Q: The target is the Antitoxin Xre/MbcA/ParS-like toxin-binding domain-containing protein from Cyclobacteriaceae, and the binder is a two-helix minibinder.
Target sequence: MAYASKKYSFPSRLTESQGISSFQEGREEYYFFKQDLGYATVAEPLLVEERFRLSETMVLFDYFQYTQAEIAVLMEVDPSTLVRWKKDDRLLTKLLTKSIKDMDKIVAKGIRIFGSEELFSTWLHTINEALGAQKPVDILLHPRGIDLVDQALDAMSWGTVF
Starting binder sequence: SREEQIKKLKERIEKVLEYIEEVSKEIKEIMEEIAKVSPSDSEEIEKLREKLKKKQDEFIVLQMQLFNLIFRLFIVMSQ

Modelled complex:
């Protein structure tokens, strides 16, 4: 049960952000959702369907501070359907699970760039003129939003390198 | 076109500068408010310090956005 961290800040891990980025495995690629369960068997990688239960995703949405209406938008269901999904802890599709894992990659990258959970959350919730005067967290609700936010983060990283 | 890119970048920079000015004013106001609170009122001081930190983080984020836009403008203008 170590994958669901509830910390508001994560400074000790992020102060080590120099350096070991592209070398690393899934833990450095993901922030909330660890990949070591893919070790359940190396013999089954081709047959393993990584599908989250809805309850497993809530730590990410809590970090983003999404309302239930926003979660329903992301899940492409009515709010009433989302209520039902929460009651039975719905097993999400592979496609939706992948999108949520990709959002977690954005979190890992963003926290690495900004140095803390809190500062990255501030960036997510600040109007960004390069994203059409929208908050990055609102862009992430839409299918192409992950790529757009990823590109914005890359631009932030390259600008600071020069 | 390049001319259109430059125009858009300048407009975005101007908007970010407006946001920075607004946040700077808010930071100043919060600091003045902290100076007025009794030192023994630790609950109010903590509340104001959290508000200040949030605005200082917004200022940092906006400065990073500004730097990134200025850098992109420089790249476009220099070809």
């Amino acid at each position: 049960m170590a994958y669901a961290s509830k910390k508001y800040s994560f400074p000790s891990r992020l102060t080590e952000s120099q350096g070991i980025s592209s070398f690393q495995e899934g833990r450095e690629e993901y922030y909330f959702f660890k990949q070591d369960l893919g070790y359940a068997t190396v013999a089954e990688p081709l047959l393993v369907e990584e599908r989250f239960r809805l309850s497993e995703t809530m730590v990410l949405f809590d970090y983003f501070q999404y309302t239930q209406a926003e979660i329903a938008v992301l899940m492409e269901v009515d709010p009433s359907t989302l209520v039902r999904w929460k009651k039975d802890d719905r097993l999400l599709t592979k496609l939706l699970t992948k999108s949520i894992k990709d959002m977690d990659k954005i979190v890992a990258k963003g926290i690495r760039i900004f140095g803390s959970e809190e500062l990255f959350s501030t960036w997510l919730h600040t109007i960004n003129e390069a994203l059409g005067a929208q908050k990055p967290v609102d862009i992430l609700l839409h299918p192409r939003g992950i790529d757009l936010v990823d590109q914005a983060l890359d631009a932030m990283s390259w600008g600071t390198v020069f | 076109s390049r001319e259109e890119q430059i125009k858009k970048l300048k407009e975005r920079i101007e908007k970010v500068l407006e946001y920075i000015e607004e946040v700077s004013k808010e930071i100043k106001e919060i600091m003045e408010e902290i100076a007025k609170v009794s030192p023994s009122d630790s609950e109010e001081i903590e509340k104001l310090r959290e508000k200040l930190k949030k605005k200082q983080d917004e200022f940092i984020v906006l400065q990073m956005q500004l730097f990134n836009l200025i850098f992109r403008l420089f790249i476009v203008m220099s070809q």
Are the structures and binding results measured?

A: No. Every structure and every binding outcome discussed here comes from computation, not from an experiment.

Q: The starting design is the first running best. Is it true that the mutant with arginine in place of Lys15 and alanine in place of Glu58 is predicted to bind the target more poorly?

A: Yes, it is predicted to bind worse, so the starting design stays the running best. Lys15, on the binder's first helix, rests against the target's Glu129; Glu58, on the second, lies against the target's Thr122. The mutant's own contacts can't be placed reliably. Alanine's shorter side chain probably gives up contact with Thr122, but the two mutations can't be separated here.

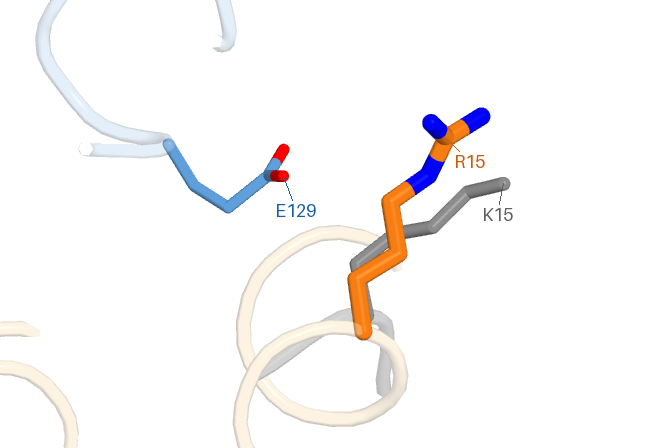
Arginine (orange) in place of the binder's Lys15 (gray), near the target's Glu129 (blue). Each close-up shows one of several predicted models, with close polar atoms joined by dashes; some don't hold up in repeat predictions, and the text doesn't count them.

Q: Assuming the mutant with arginine in place of Phe71 were built, would it be expected to beat the running best?

A: Probably not; the prediction has it falling short, and the running best is unchanged. Phe71 sits near the end of the second helix, against the target's Phe162. The arginine has no dependable modelled position. A likely reason for the loss is that a charged side chain replaces an aromatic one beside an aromatic neighbor.

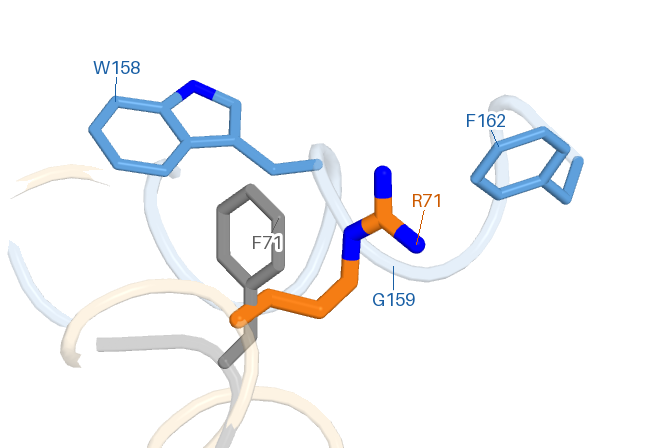
Arginine in place of the binder's Phe71, with the target's Trp158, Gly159 and Phe162.

Q: How does the mutant with arginine in place of Leu62 and isoleucine in place of Met64 stack up against the running best on predicted binding?

A: Far behind it, so it is set aside. Both residues are on the second helix: Leu62 touches the target's Thr126, while Met64 packs against the target's Phe114 and Met156. Where the new side chains go is uncertain. Putting a charge in place of greasy Leu62 may be costly, though the change at Met64 could share the blame.

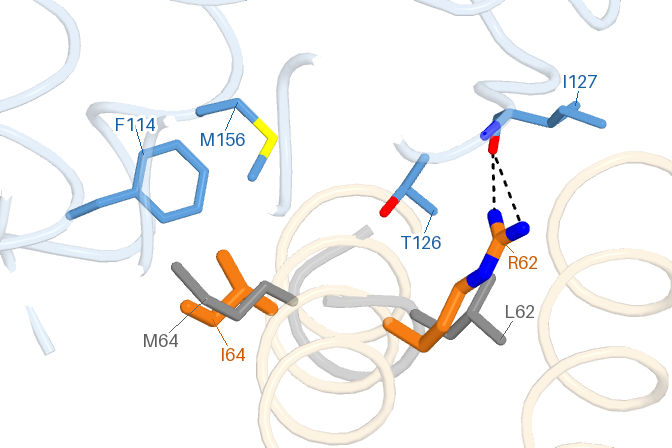
Arginine in place of the binder's Leu62 and isoleucine in place of Met64, with the target's Phe114, Thr126, Ile127 and Met156.

Q: Is it true that the mutant with serine in place of Glu58 and aspartate in place of Phe71 is predicted to bind more poorly than the running best?

A: Yes, it is predicted to be worse, and the running best stands. Glu58 starts out against the target's Thr122 and Phe71 against its Phe162; the mutant's replacement contacts are unclear. Aspartate is charged and much smaller than phenylalanine, which probably suits the aromatic Phe162 poorly. How much the serine contributes is unknown.

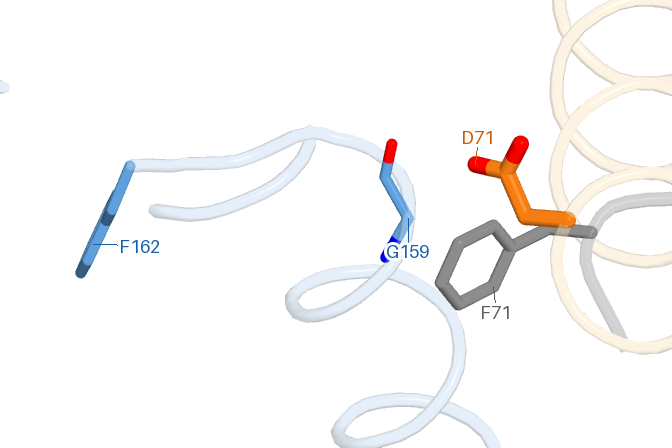
Aspartate in place of the binder's Phe71, with the target's Gly159 and Phe162.

Q: Assuming the mutant with leucine in place of Asp57 and lysine in place of Ile60 were built, would it be expected to beat the running best?

A: Most likely, yes; it is predicted to bind better and becomes the running best. On the second helix, Asp57 lies against the target's Leu119 and Thr122 but brings its negative charge close to the target's Glu118. Leu57 packs on Glu118 and Thr122 instead, and Lys60 keeps Ile60's contact with Leu119. Removing the clash of like charges plausibly helps, although the pair is only tested together.

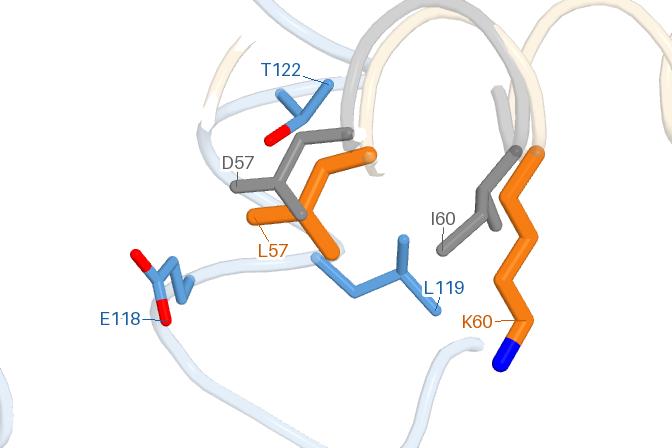
Leucine in place of the binder's Asp57 and lysine in place of Ile60, with the target's Glu118, Leu119 and Thr122.

Q: How does the mutant with valine in place of Lys53 stack up against the running best on predicted binding?

A: Behind it, so Lys53 is kept. This lysine, early in the second helix, forms a salt bridge with the target's Glu118. Valine makes no lasting contact with the target. As the only mutation, it points to the lost charge pairing as the likely cause.

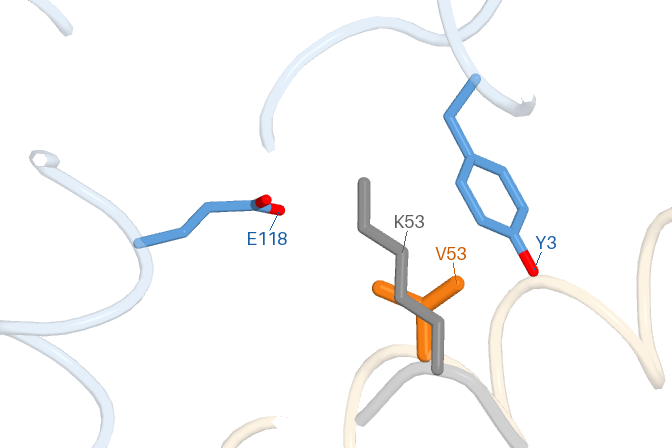
Valine in place of the binder's Lys53, with the target's Tyr3 and Glu118.

Q: Is it true that the mutant with lysine in place of Leu57 and leucine in place of Met64 is predicted to bind more poorly than the running best?

A: Yes, and by a wide margin; the running best is unchanged. Leu57 packs on the target's Glu118 and Thr122, and Met64 on its Phe114 and Met156. The model doesn't settle where either new side chain lies. Lysine could in principle pair with Glu118, yet the combination still loses, and the contacts don't show which mutation is responsible.

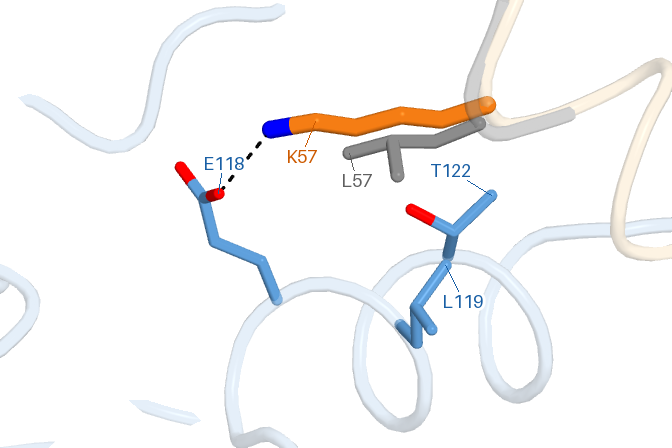
Lysine in place of the binder's Leu57, with the target's Glu118, Leu119 and Thr122.

Q: Assuming the mutant with aspartate in place of Arg72 were built, would it be expected to beat the running best?

A: Probably not; it is predicted to fall far short, and Arg72 stays. Near the end of the second helix, Arg72 only grazes the target's Ala130 and Ala155, and aspartate's position is unresolved. The mutation reverses the charge, but such slight contacts don't explain so large a loss.

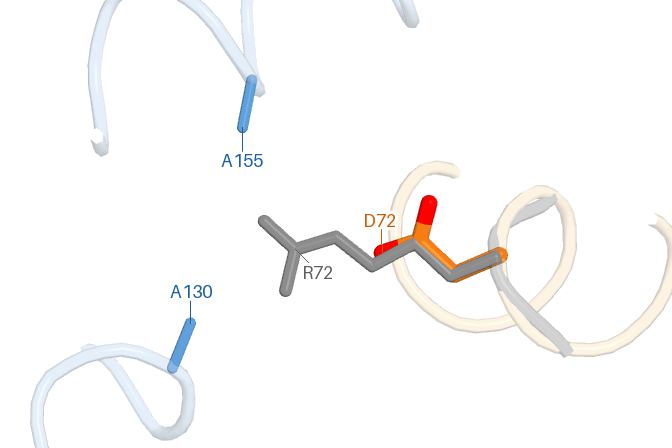
Aspartate in place of the binder's Arg72, laid onto the earlier design's pose, with the target's Ala130 and Ala155.

Q: How does the mutant with threonine in place of Gln65 and tyrosine in place of Asn68 stack up against the running best on predicted binding?

A: Far behind it, so neither mutation is carried forward. On the second helix, the side chain of Gln65 hydrogen-bonds to the backbone of the target's Ile127 and packs on Asn128, while that of Asn68 hydrogen-bonds to the backbone of the target's Ala155. The mutant's contacts can't be trusted. Threonine is shorter and tyrosine much bulkier, so either may disturb this polar pairing.

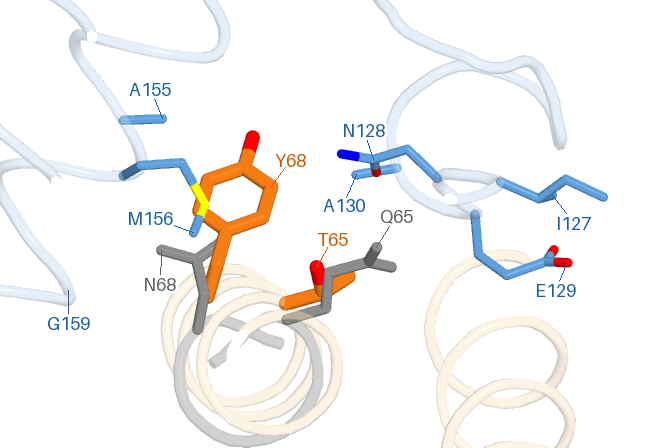
Threonine in place of the binder's Gln65 and tyrosine in place of Asn68, near target residues including Ile127, Asn128, Ala155 and Met156.

Q: Is it true that the mutant with arginine in place of Lys15 and lysine in place of Gln65 is predicted to bind more poorly than the running best?

A: Yes, it is predicted to be far worse, and the running best holds. Lys15 lies on the target's Glu129; Gln65 has its hydrogen bond to the backbone of Ile127 and its contact with Asn128. Neither replacement has a clear modelled placement. Swapping neutral Gln65 for a charged residue may upset that spot, but this pair can't prove it.

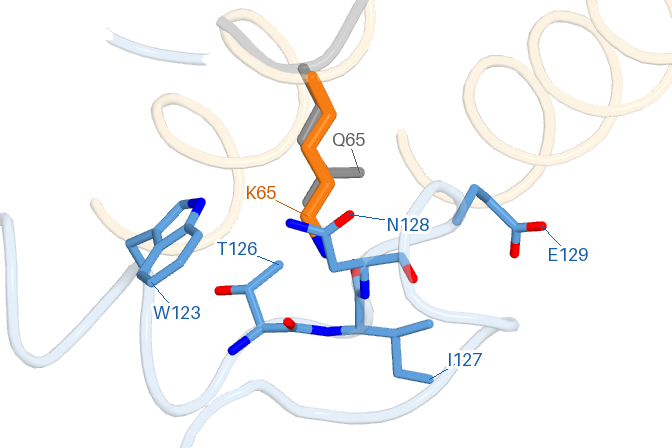
Lysine in place of the binder's Gln65, laid onto the earlier design's pose, with target residues including Trp123, Ile127 and Asn128.

Q: Assuming the mutant with methionine in place of Arg12 were built, would it be expected to beat the running best?

A: Most likely, yes; it is predicted to bind far better and becomes the running best. Arg12 is on the first helix, against the target's Glu129, and Met12 keeps that contact. Elsewhere, Met64 loses its packing on the target's Met156, and Gln65 loses its hydrogen bond to Ile127. The listed contacts therefore don't explain the gain.

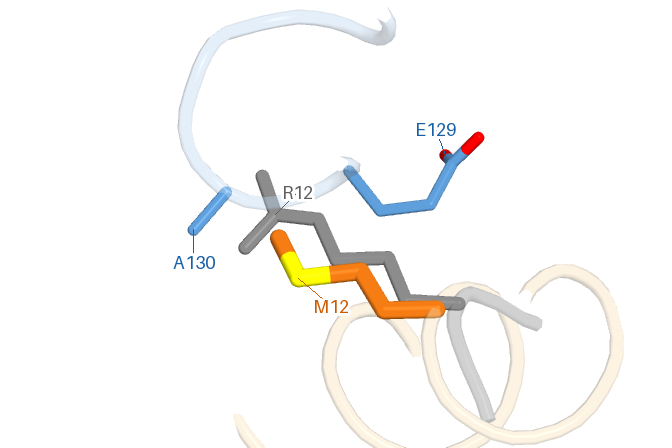
Methionine in place of the binder's Arg12, with the target's Glu129 and Ala130.

Q: How does the mutant with leucine in place of Lys53 and phenylalanine in place of Lys60 stack up against the running best on predicted binding?

A: Far behind it, so both lysines remain. Lys53's salt bridge with the target's Glu118 gives way to a leucine that hardly meets it, while Phe60 still packs on Leu119 as Lys60 does. Met64's packing on Met156 and Gln65's hydrogen bond to Ile127 return, without rescuing the result. Losing the charge pairing is a plausible cause; the share due to Phe60 is unknown.

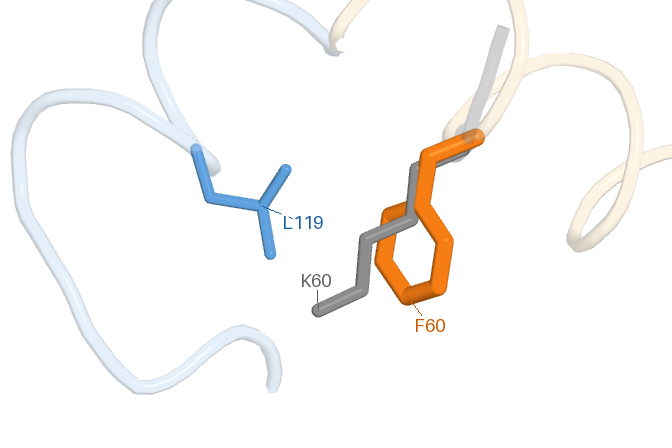
Phenylalanine in place of the binder's Lys60, with the target's Leu119.

Q: Is it true that the mutant with histidine in place of Tyr19 and glutamine in place of Val61 is predicted to bind more poorly than the running best?

A: Yes, much more poorly, and the running best stays. Tyr19, on the first helix, packs on the target's Ile127 and Glu129 and hydrogen-bonds to Glu129. Val61, on the second, packs on Thr122, Trp123 and Thr126. The new contacts are unresolved. Polar glutamine probably suits the surface beside Trp123 less well, but histidine may also contribute.

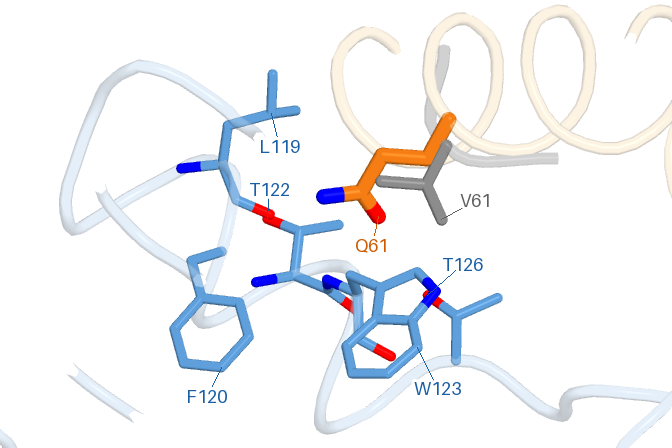
Glutamine in place of the binder's Val61, laid onto the earlier design's pose, with target residues including Thr122, Trp123 and Thr126.

Q: Assuming the mutant with threonine in place of Val16 and arginine in place of Lys53 were built, would it be expected to beat the running best?

A: Most likely, yes; it is predicted to bind better and becomes the running best. On the first helix, Val16 packs on the target's Glu129, which Thr16 only skims. On the second, Arg53 preserves the salt bridge with Glu118. Gln65 also gains hydrogen bonds to the backbone of Ile127 and to Asn128, which may help, though neither mutation can claim the credit alone.

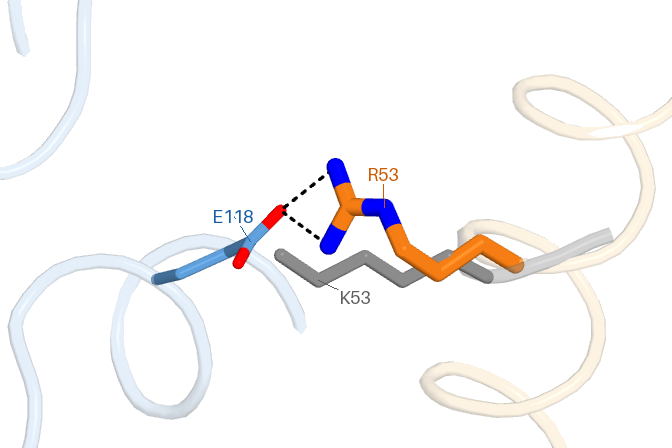
Arginine in place of the binder's Lys53, with the target's Glu118.

Q: How does the mutant with tryptophan in place of Leu62 and valine in place of Asn68 stack up against the running best on predicted binding?

A: Roughly level, so the running best is kept. Trp62 holds Leu62's contact with the target's Thr126 and adds Ile127. Val68 gives up Asn68's hydrogen bond to the backbone of Ala155 but packs on Ala155 and Met156. Met64 and Gln65 gain contact with Met156, while Tyr19 loses its contacts with Glu129 and Leu57 its contact with Thr122. These gains and losses may simply offset each other.

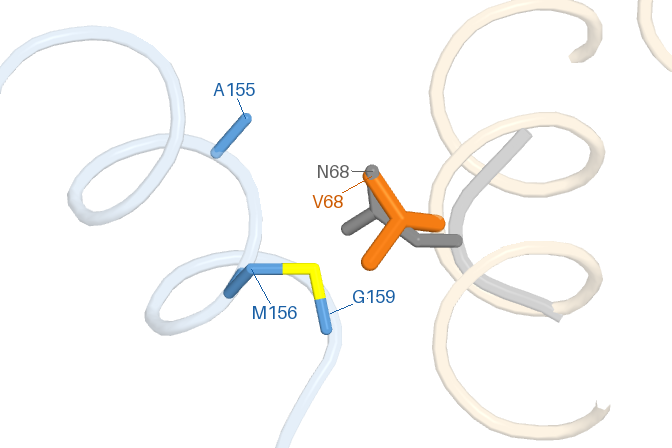
Valine in place of the binder's Asn68, with the target's Ala155, Met156 and Gly159.

Q: Is it true that the mutant with arginine in place of Lys15, this time alone, is predicted to bind more poorly than the running best?

A: No, predicted binding is comparable, and Lys15 stays. Both side chains pack on the target's Glu129, and arginine adds a salt bridge with it. Since the positive charge is there either way, the exchange may change little.

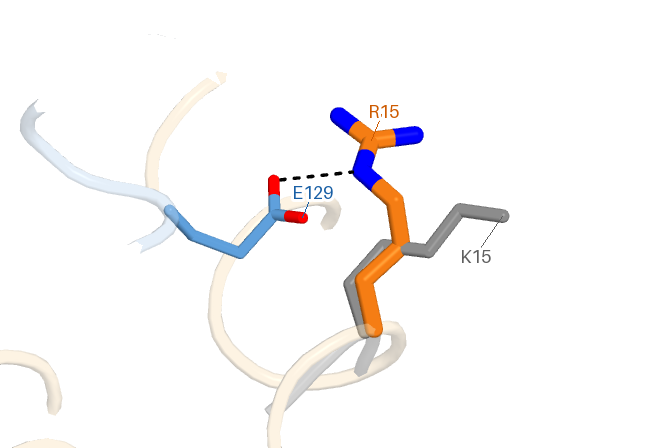
Arginine in place of the binder's Lys15, with the target's Glu129.

Q: Assuming the mutant with glycine in place of Glu50 and isoleucine in place of Phe71 were built, would it be expected to beat the running best?

A: Probably not; the two are predicted to be about even, so the running best is unchanged. Early in the second helix, neither Glu50 nor Gly50 holds a steady contact with the target. Phe71 now packs on the target's Trp158, whereas Ile71 only brushes Trp158 and Thr160. Isoleucine is still nonpolar, which may be why the lighter contact costs little.

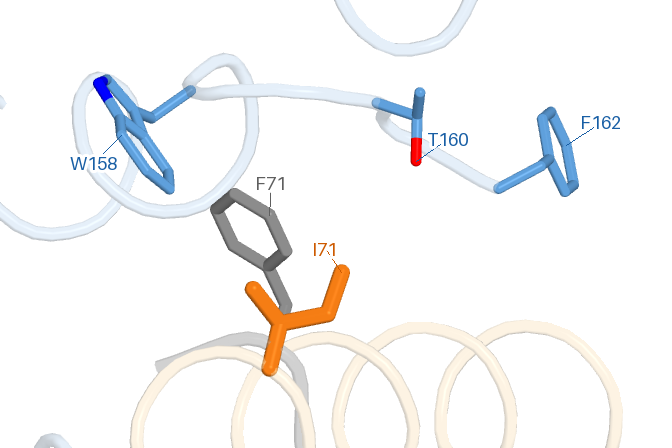
Isoleucine in place of the binder's Phe71, with the target's Trp158, Thr160 and Phe162.

Q: Which design is the overall best, and how does it compare with the start?

A: It is the mutant that brings in Thr16 and Arg53, on top of Leu57, Lys60 and Met12. It is predicted to bind far better than the starting design.
Final binder sequence: SREEQIKKLKEMIEKTLEYIEEVSKEIKEIMEEIAKVSPSDSEEIEKLREKLRKKQLEFKVLQMQLFNLIFRLFIVMSQ

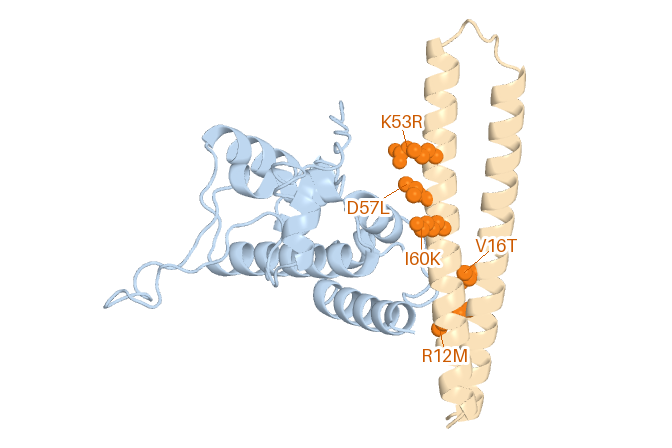
The whole final complex, with the target in pale blue, the binder in pale orange and the side chains that differ from the start as orange spheres.

Q: What does this target want from a binder?

A: The predictions favor a positive charge at binder position 53, facing the target's Glu118: lysine and arginine both keep the salt bridge, while valine alone loses ground. Next to it, leucine at 57 looks better than aspartate, whose charge repels Glu118. Position 60 can reach Leu119 with isoleucine, lysine or phenylalanine, so contact there is a poor guide to binding.

Further along the second helix, the favored side chains are nonpolar at 61, 62 and 64, facing Thr122, Trp123, Thr126 and Phe114. Glutamine at 61 and arginine at 62 appear only in losing pairs, as do isoleucine and leucine at 64. Gln65 is worth keeping for its hydrogen bonds around Ile127 and Asn128. Asn68 is less strict, since valine appears in a pair that holds level, but tyrosine appears in one that loses badly. At 71, avoid charge: arginine alone is worse, while isoleucine is tolerated alongside glycine at 50. Avoid aspartate at 72 too, even though the contacts don't say why.

On the first helix, methionine at 12 is strongly favored over arginine, for reasons the contacts leave open. Lysine and arginine serve about equally at 15, against Glu129. Tyr19 is a sensible residue to keep, though its replacement is tested only alongside another mutation.